# Fitting a nanobody to a BamD-like helical surface

How can a binder cover exposed aromatic and aliphatic side chains while also accommodating the charges beside them? That is the problem posed by this largely helical site on an outer membrane lipoprotein BamD-like domain-containing protein from unclassified Candidatus Omnitrophota. All structures here are computed, and every statement about binding comes from prediction rather than measurement.

Target sequence: MRMRVWIILTGWLLFVPASGYAGEVDALYAKALQAARAGRVDFVFMYCNQIDREYPRSRYREQVLFAKGEYFYELPAHALAKEAFEKVLEEYPQSPAKLFVLSYLHKIAEAEGKAESIERFRKEILTLRQVGLVFKETKEYNYSSPFYRSYRAVFYIDKVEFYRGGELFAAVSQ

Starting nanobody: EVQLVESGGGVVQPGGSLRLSCVASRIQFNGLGTAWYRQTPGNQRDWLATIFVNDPPFYADSVKGRFTVSRDNAKNTVYLQMNSLRPEDTALYYCRDGDRDYWGQGTLVTVSS

Backbone model:
């Protein structure tokens, strides 16, 4: 079918997708989404890494960096996960994923036994809780990454709990 | 049934080298996240390196510069070249196919000081 289509549609053989650079990155992102639906975890990463390498200024950069962080964490490749997550915080300080990036960085700090980092991320999370709880006793935040997981955070007066796909992933207390 | 078989482990002195092999049966390594791990008794498996079909390999900081992962598609084999070996590299070494979560049985590397 594909080969015979461009003989019939000479414009198809000569038709490089009209959307040059933008069309190429959109196609890679679509392939990553398709791989995610098929449960092809390594293919998702491969397409995301290609977007990051070849199209570092694409409109998908935030989602790609977060996805790379998610992938590296599960290996686990904590140094690489930390690098990706830190770029999310640096480049996208208003990211809807920020709270969940902090939860990952806190978990990495715990696994590495780095007490100063553990305390820093705990305080940062609890500061966000205090701002988020103005005149409330609880609050909930949700985030769905494009490829891998859904996330939920619950603010309480004395703690924050983080969930990945319904399972408790992390918690910080005053 | 898919099987991954590691080989090439042995006893080596500090500073020495070994090359580990991972051979797959009933699947082709198509570069979809073949990885090397190691494990010491009582500990979780540590990720070491991953090789993909279209990207340079990724390495853990603890082995970067000392270990190199490569593949030979004709032999359906992934390799881990380990140089400048240290006593802390003593472990059982595994390969893994990430998308299908297949693991080998492991090959023992002992670096005696």
């Amino acid at each position: 079918m594909r080969m015979r289509v461009w003989i019939i549609l000479t414009g198809w053989l000569l038709f490089v997708p009209a959307s040059g650079y933008a069309g190429e990155v959109d196609a890679l992102y679509a392939k990553a989404l398709q791989a995610a639906r098929a449960g092809r975890v390594d293919f998702v990463f491969m397409y995301c890494n290609q977007i990051d390498r070849e199209y570092p200024r694409s409109r998908y950069r935030e989602q790609v960096l977060f996805a790379k962080g998610e992938y590296f964490y599960e290996l686990p490749a904590h140094a690489l996960a930390k690098e990706a997550f830190e770029k999310v915080l640096e480049e996208y300080p208003q990211s809807p994923a920020k709270l969940f990036v902090l939860s990952y960085l806190h978990k990495i700090a715990e696994a590495e036994g780095k007490a100063e980092s553990i305390e820093r991320f705990r305080k940062e999370i609890l500061t966000l809780r205090q701002v988020g709880l103005v005149f409330k006793e609880t609050k909930e935040y949700n985030y769905s990454s494009p490829f891998y997981r859904s996330y939920r955070a619950v603010f309480y007066i004395d703690k924050v709990e983080f969930y990945r796909g319904g399972e408790l992933f992390a918690a910080v207390s005053q | 049934e898919v099987q991954l078989v590691e080989s090439g482990g042995g006893v080596v002195q500090p500073g020495g080298s070994l090359r580990l092999s991972c051979v797959a049966s009933r699947i082709q390594f198509n570069g979809l996240g073949t990885a090397w791990y190691r494990q010491t008794p009582g500990n979780q498996r540590d990720w070491l390196a991953t090789i993909f079909v279209n990207d340079p390999p990724f390495y853990a900081d603890s082995v970067k510069g000392r270990f190199t992962v490569s593949r030979d598609n004709a032999k359906n084999t992934v390799y881990l070249q380990m140089n400048s070996l240290r006593p802390e590299d003593t472990a059982l070494y595994y390969c893994r196919d990430g998308d299908r979560d297949y693991w080998g049985q492991g090959t023992l590397v002992t670096v005696s000081s």

Numbering runs sequentially along each chain, without an antibody scheme. Mutations are always in the binder, and each variant is compared with the baseline, the best design so far.

At the start, the binder's framework residues Y37 and W47 meet the target around L75. CDR2 covers target F45, Y71 and F72, while CDR3 lies against target R40 and D42.

## 1. G33K

Problem: G33 in CDR1 only grazes target D42. What does a lysine do beside this acid?

Solution: The variant is predicted to bind more weakly, and no reliable pose emerges. The charges are complementary, but there may be too little room for so long a side chain.

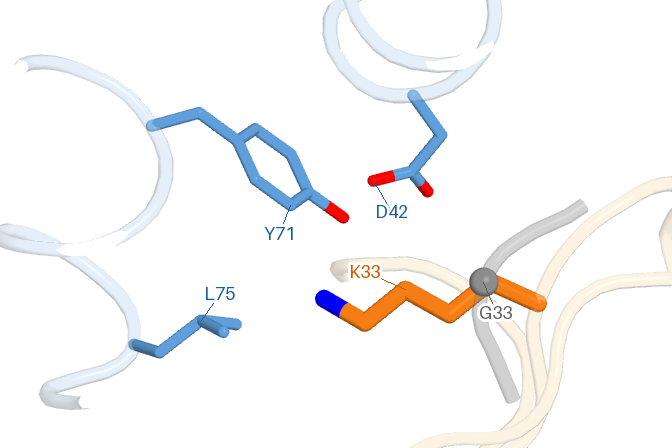
G33K near target D42, Y71 and L75, with the old side chain gray, the new one orange and target residues blue. Dashes in these pictures mark polar contacts in a single prediction; only those that persist from model to model count as bonds in the text.

## 2. T50I+F52L+F58V

Problem: In CDR2, T50 brushes target Y71 and L75, F52 packs against target D42, F45 and Y71, and F58 against target F45, F72 and L80. How do aliphatic replacements fare?

Solution: Predicted binding weakens, leaving the pose uncertain. Smaller side chains may cover the target's aromatic patch less well, though no single mutation can be blamed.

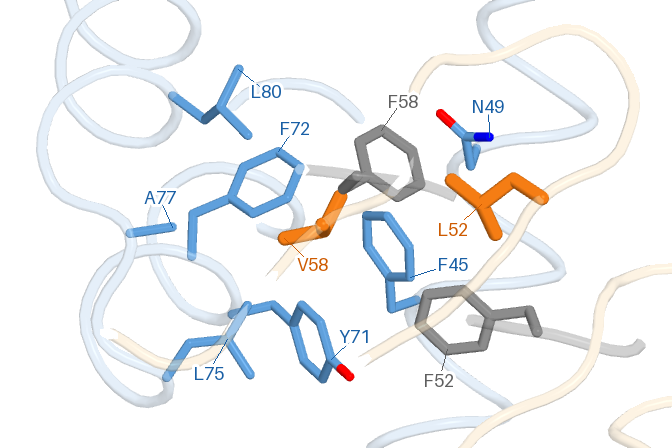
F52L and F58V with target F45, Y71, F72 and L80.

## 3. G33A

Problem: What happens if G33, scarcely touching target D42, gains just a methyl group?

Solution: This variant is predicted to bind more tightly and becomes the baseline. A33 rests against target D42, probably filling a small gap while restricting the backbone's freedom.

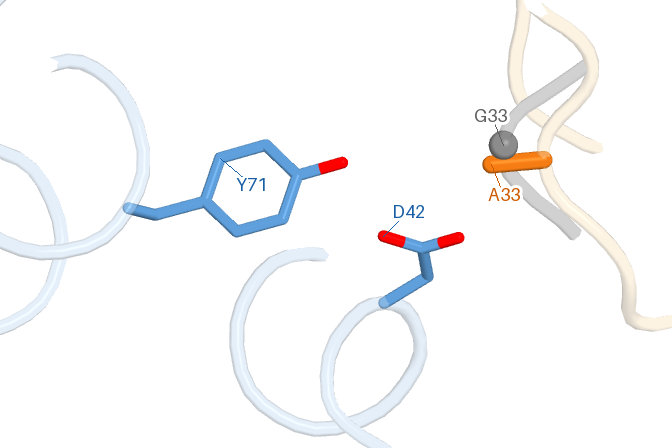
G33A beside target D42 and Y71.

## 4. D99Q

Problem: D99 in CDR3 packs against target R40 and D42 and makes backbone hydrogen bonds with the latter, a like charge. What follows from a neutral amide?

Solution: Weaker binding is predicted. Q99 packs against target V41 and D42 and hydrogen-bonds to D42, but leaves R40. That loss may outweigh the relief of repulsion in this setting.

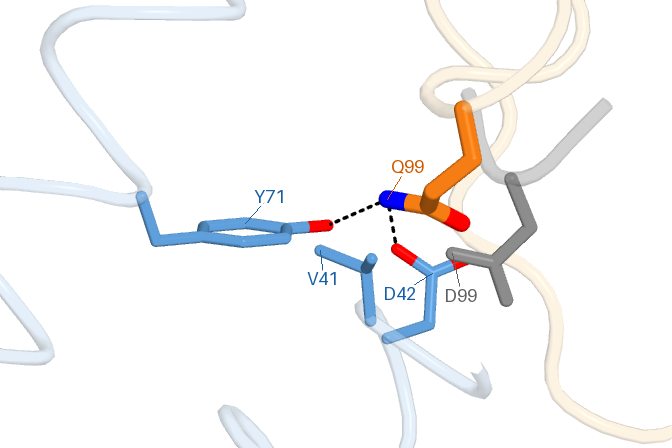
D99Q near target V41, D42 and Y71, with the old binder laid onto the new pose.

## 5. A33R+D55V+D99Q

Problem: A33 and D99 both contact target D42, while D55 in CDR2 hydrogen-bonds to target N49 and forms a salt bridge with R53. What if both acids go and an arginine arrives?

Solution: The variant is predicted to bind far more weakly and has no dependable pose. Crowding at 33 and removal of the salt bridge are plausible causes, and D99Q is already unfavorable on this baseline.

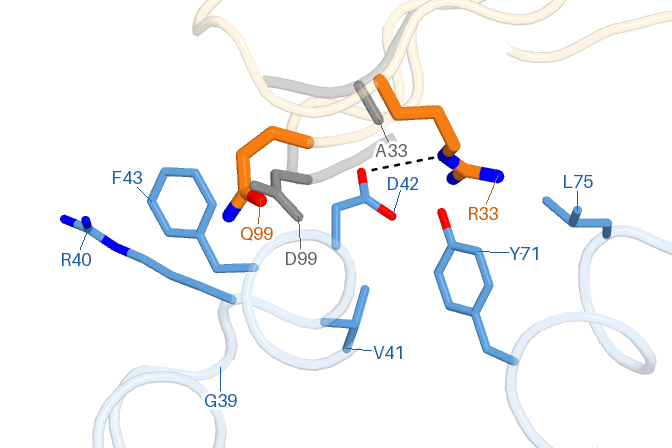
A33R and D99Q near target R40, V41, D42 and Y71.

## 6. G98R+D99R

Problem: In CDR3, G98 skims target D42 and D99 lies against target R40 and D42. How do paired arginines suit this spot?

Solution: They are predicted to weaken binding, and the pose is unresolved. Attraction to target D42 could be offset by their bulk or by repulsion from target R40.

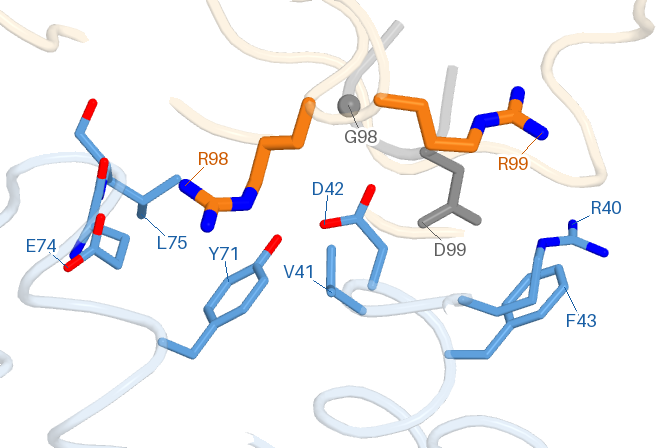
G98R and D99R near target R40, D42, Y71 and E74.

## 7. G31M+F58M+G98E

Problem: G31 in CDR1 grazes target F43, G98 grazes target D42, and F58 covers target F45, F72 and L80. What do long, flexible side chains do here?

Solution: Predicted binding falls steeply, with no trustworthy pose. Losing the ring at 58 or adding an acid near target D42 might each contribute.

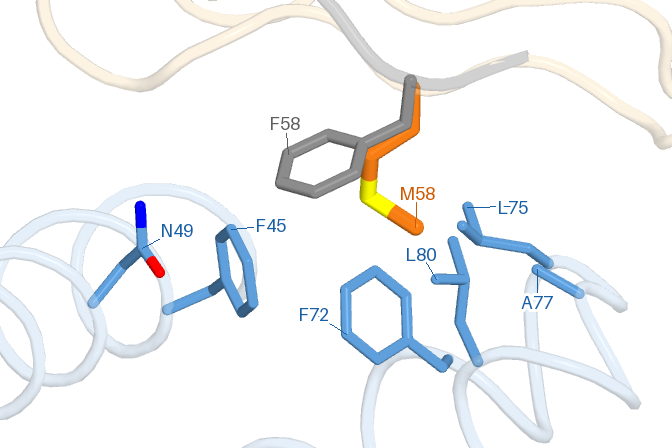
F58M near target F45, F72 and L80, with the variant laid onto the earlier design's pose.

## 8. D55Y+F58L

Problem: D55 engages target N49 and R53, and F58 sits on target F45, F72 and L80. Can an aromatic ring move from 58 to 55?

Solution: The pair is predicted to bind more weakly and yields no convincing pose. Tyrosine cannot form the salt bridge, and leucine may fill the aromatic patch less fully.

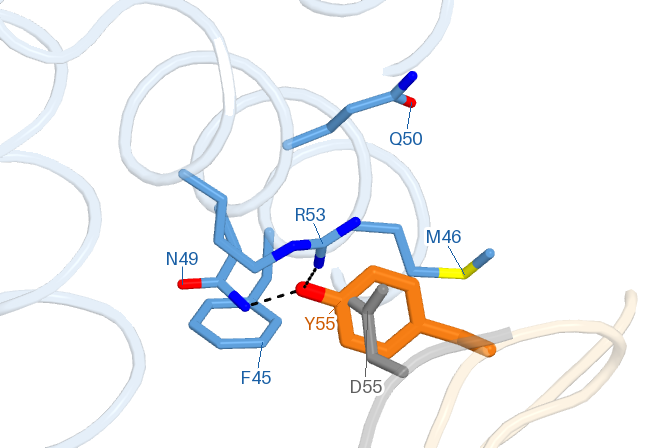
D55Y near target M46, N49 and R53.

## 9. G31L+L32Y+P56T

Problem: G31 and L32 in CDR1 make only glancing contact with target F43, and P56 in CDR2 has no consistent partner. What comes of changing all three?

Solution: The variant is predicted to bind far more tightly and is the new baseline. The L31 backbone hydrogen-bonds to target R40, Y32 packs against that arginine, and T56 brushes target N49 and R53. Binder V53 and N54 now rest on target F43 and M46, respectively, although D55 loses its salt bridge. Both loops seem to settle differently, so the credit belongs to the set.

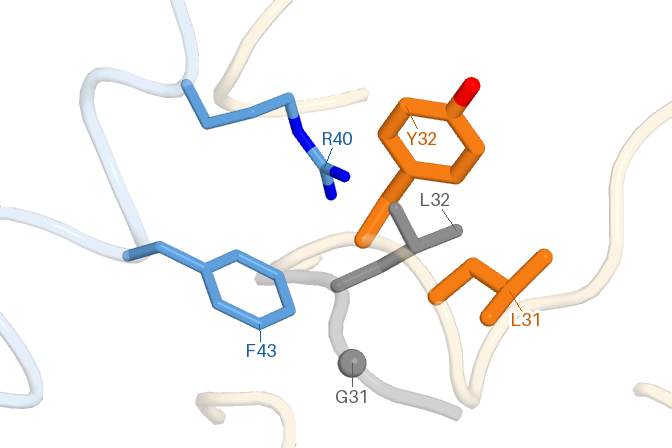
G31L and L32Y beside target R40 and F43.

## 10. N54G

Problem: N54 in CDR2 packs against target M46. How much does its side chain matter?

Solution: Without it, the design is predicted to bind much more weakly. G54 keeps no steady contact, suggesting that cover over target M46 is valuable. Glycine may also loosen the loop.

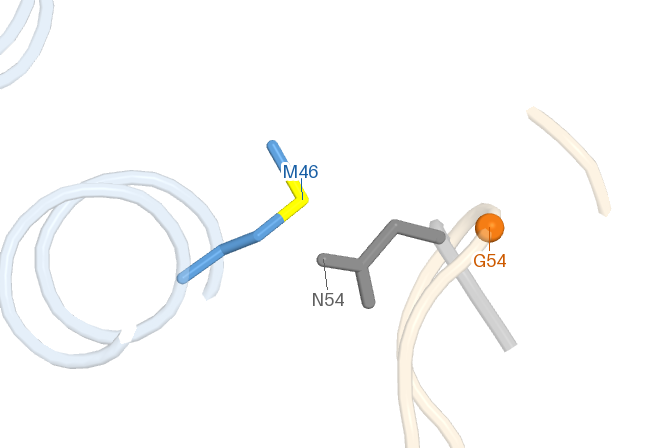
N54G beside target M46.

## 11. A33I+F58T

Problem: A33 touches target D42, and F58 now lies against target F45, N49 and F72. How do beta-branched replacements fare?

Solution: A large drop in binding is predicted, and the pose is uncertain. Isoleucine may overfill its space, while threonine may leave the target's rings exposed.

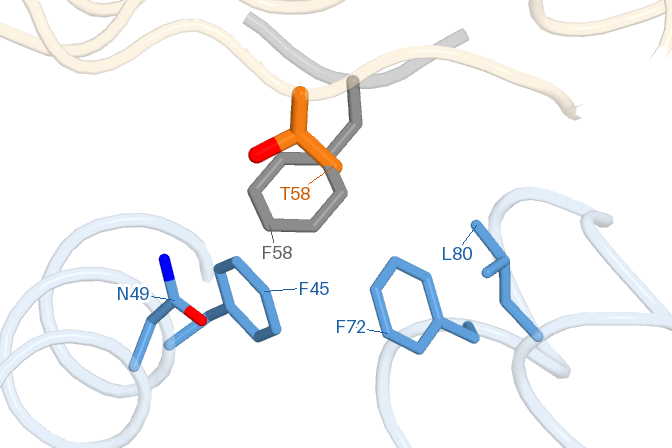
F58T with target F45, N49, F72 and L80.

## 12. L31V+N54Y

Problem: L31 hydrogen-bonds through its backbone to target R40, and N54 meets target M46. What if the first shrinks and the second grows?

Solution: This variant is predicted to bind far more weakly, without a credible pose. Valine could distort the backbone, or tyrosine could crowd target M46, but their effects cannot be separated.

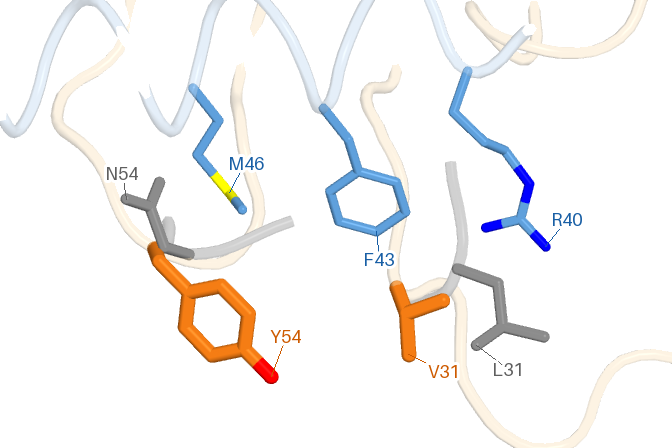
L31V and N54Y near target R40, F43 and M46.

## 13. A33G

Problem: A33 packs against target D42. With CDR1 remodelled, what does returning to glycine do?

Solution: Predicted binding becomes much weaker. G33 hardly reaches target D42, and both L31 and Y32 lose their hold on target R40. New packing of Y32 on target F43 and V53 on target M46 does not compensate. The methyl group apparently helps position the whole loop.

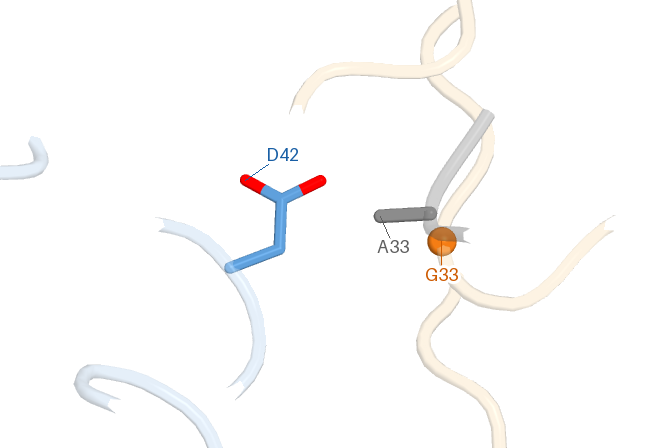
A33G beside target D42.

## 14. G98P

Problem: G98 lightly touches target D42. What does a rigid proline do in CDR3?

Solution: Predicted binding is essentially unchanged, so the baseline stays. P98 grazes target Y71, A33 gains a backbone hydrogen bond to target D42 as D99 loses one, and D99 packs against target V41. These exchanges appear to cancel.

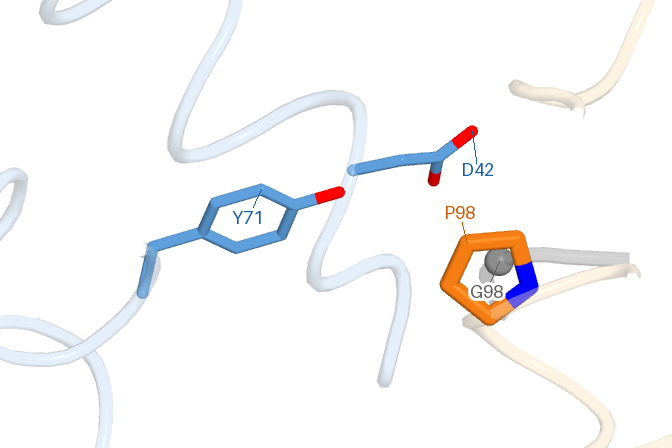
G98P near target D42 and Y71.

## 15. F52Y+Y59L

Problem: F52 packs against target D42, F45 and Y71, while Y59, also in CDR2, skims target L80. What follows from adding a hydroxyl to one and removing the other's ring?

Solution: The variant is predicted to bind far more weakly. Y52 keeps the old packing, reaches target M46 and hydrogen-bonds to target Y71, while L59 has no steady contact. The contacts do not explain so large a loss. Burying the hydroxyl may be costly, or Y59 may support the binder's structure.

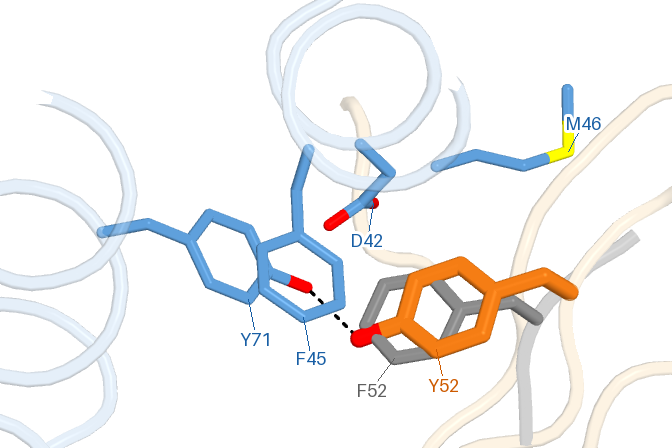
F52Y with target D42, F45, M46 and Y71.

## 16. G98P+D99Q

Problem: G98 grazes target D42. D99 forms a salt bridge with target R40 and hydrogen-bonds to the backbone of target V41 and D42, close to the latter's negative charge. How do these mutations behave together?

Solution: Together they are predicted to bind far more tightly, and both are kept. P98 packs against target L75. Q99 hydrogen-bonds to the backbone of target G39, V41 and D42 and still packs against R40 and D42.

Binder R96 gains a hydrogen bond to the target L75 backbone, and F58 regains target L80. A33 and F52 stop packing against target D42, though A33 now makes a backbone hydrogen bond to it.

Since proline alone changes little, glutamine seems necessary for the gain, perhaps by removing repulsion while offering hydrogen-bond donors. Its earlier loss comes on a different baseline, so it may depend on the proline, the mutations of variant 9, or both.

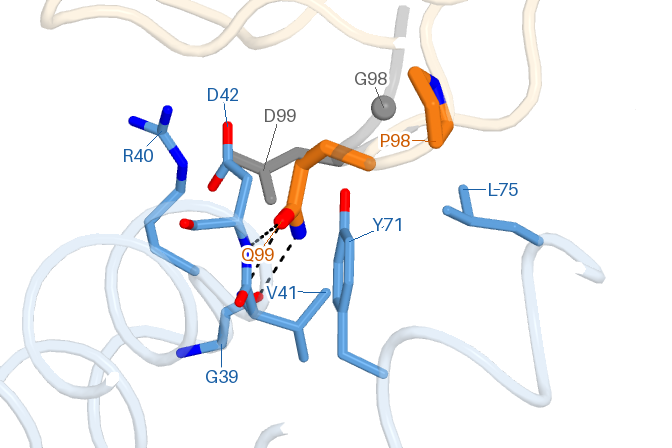
G98P and D99Q with target G39, R40, V41, D42 and L75.

## What the target asks of a binder

The best design is variant 16, carrying G31L+L32Y+G33A+P56T+G98P+D99Q. It is predicted to bind far more tightly than the start, with a confidently modelled interface.

Final sequence: EVQLVESGGGVVQPGGSLRLSCVASRIQFNLYATAWYRQTPGNQRDWLATIFVNDTPFYADSVKGRFTVSRDNAKNTVYLQMNSLRPEDTALYYCRDPQRDYWGQGTLVTVSS

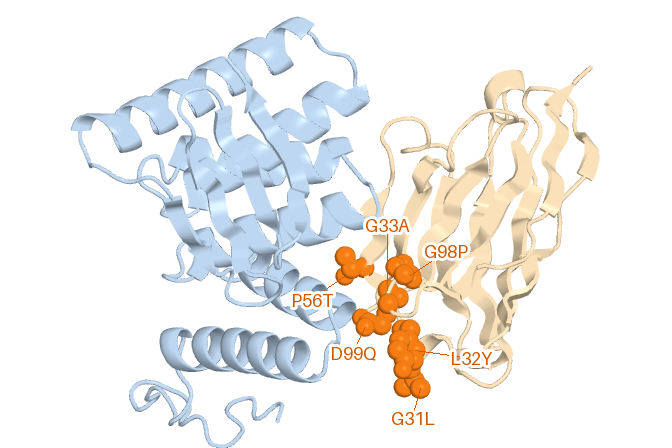
The final complex, with the target pale blue, the binder pale orange and side chains that differ from the start as orange spheres.

Over target F45, Y71, F72 and L80, the predictions favor phenylalanines at binder 52 and 58, although these are only ever replaced alongside other mutations. Binder V53 covers target F43, and N54 covers target M46, where glycine is costly. Around target L75, the modelled interface uses packing from binder Y37, W47 and P98, plus hydrogen bonds from Y37 and R96 to the target backbone.

Along target G39 to D42, the predictions favor close fit and backbone hydrogen bonding: L31 and Y32 against target R40, a small alanine at 33, and neutral Q99 accompanied by P98. They disfavor glycine or bulky residues at 33, paired arginines at 98 and 99, and combinations that remove the ring at 58. Salt bridges appear dispensable here, since both large predicted gains come with the loss of one.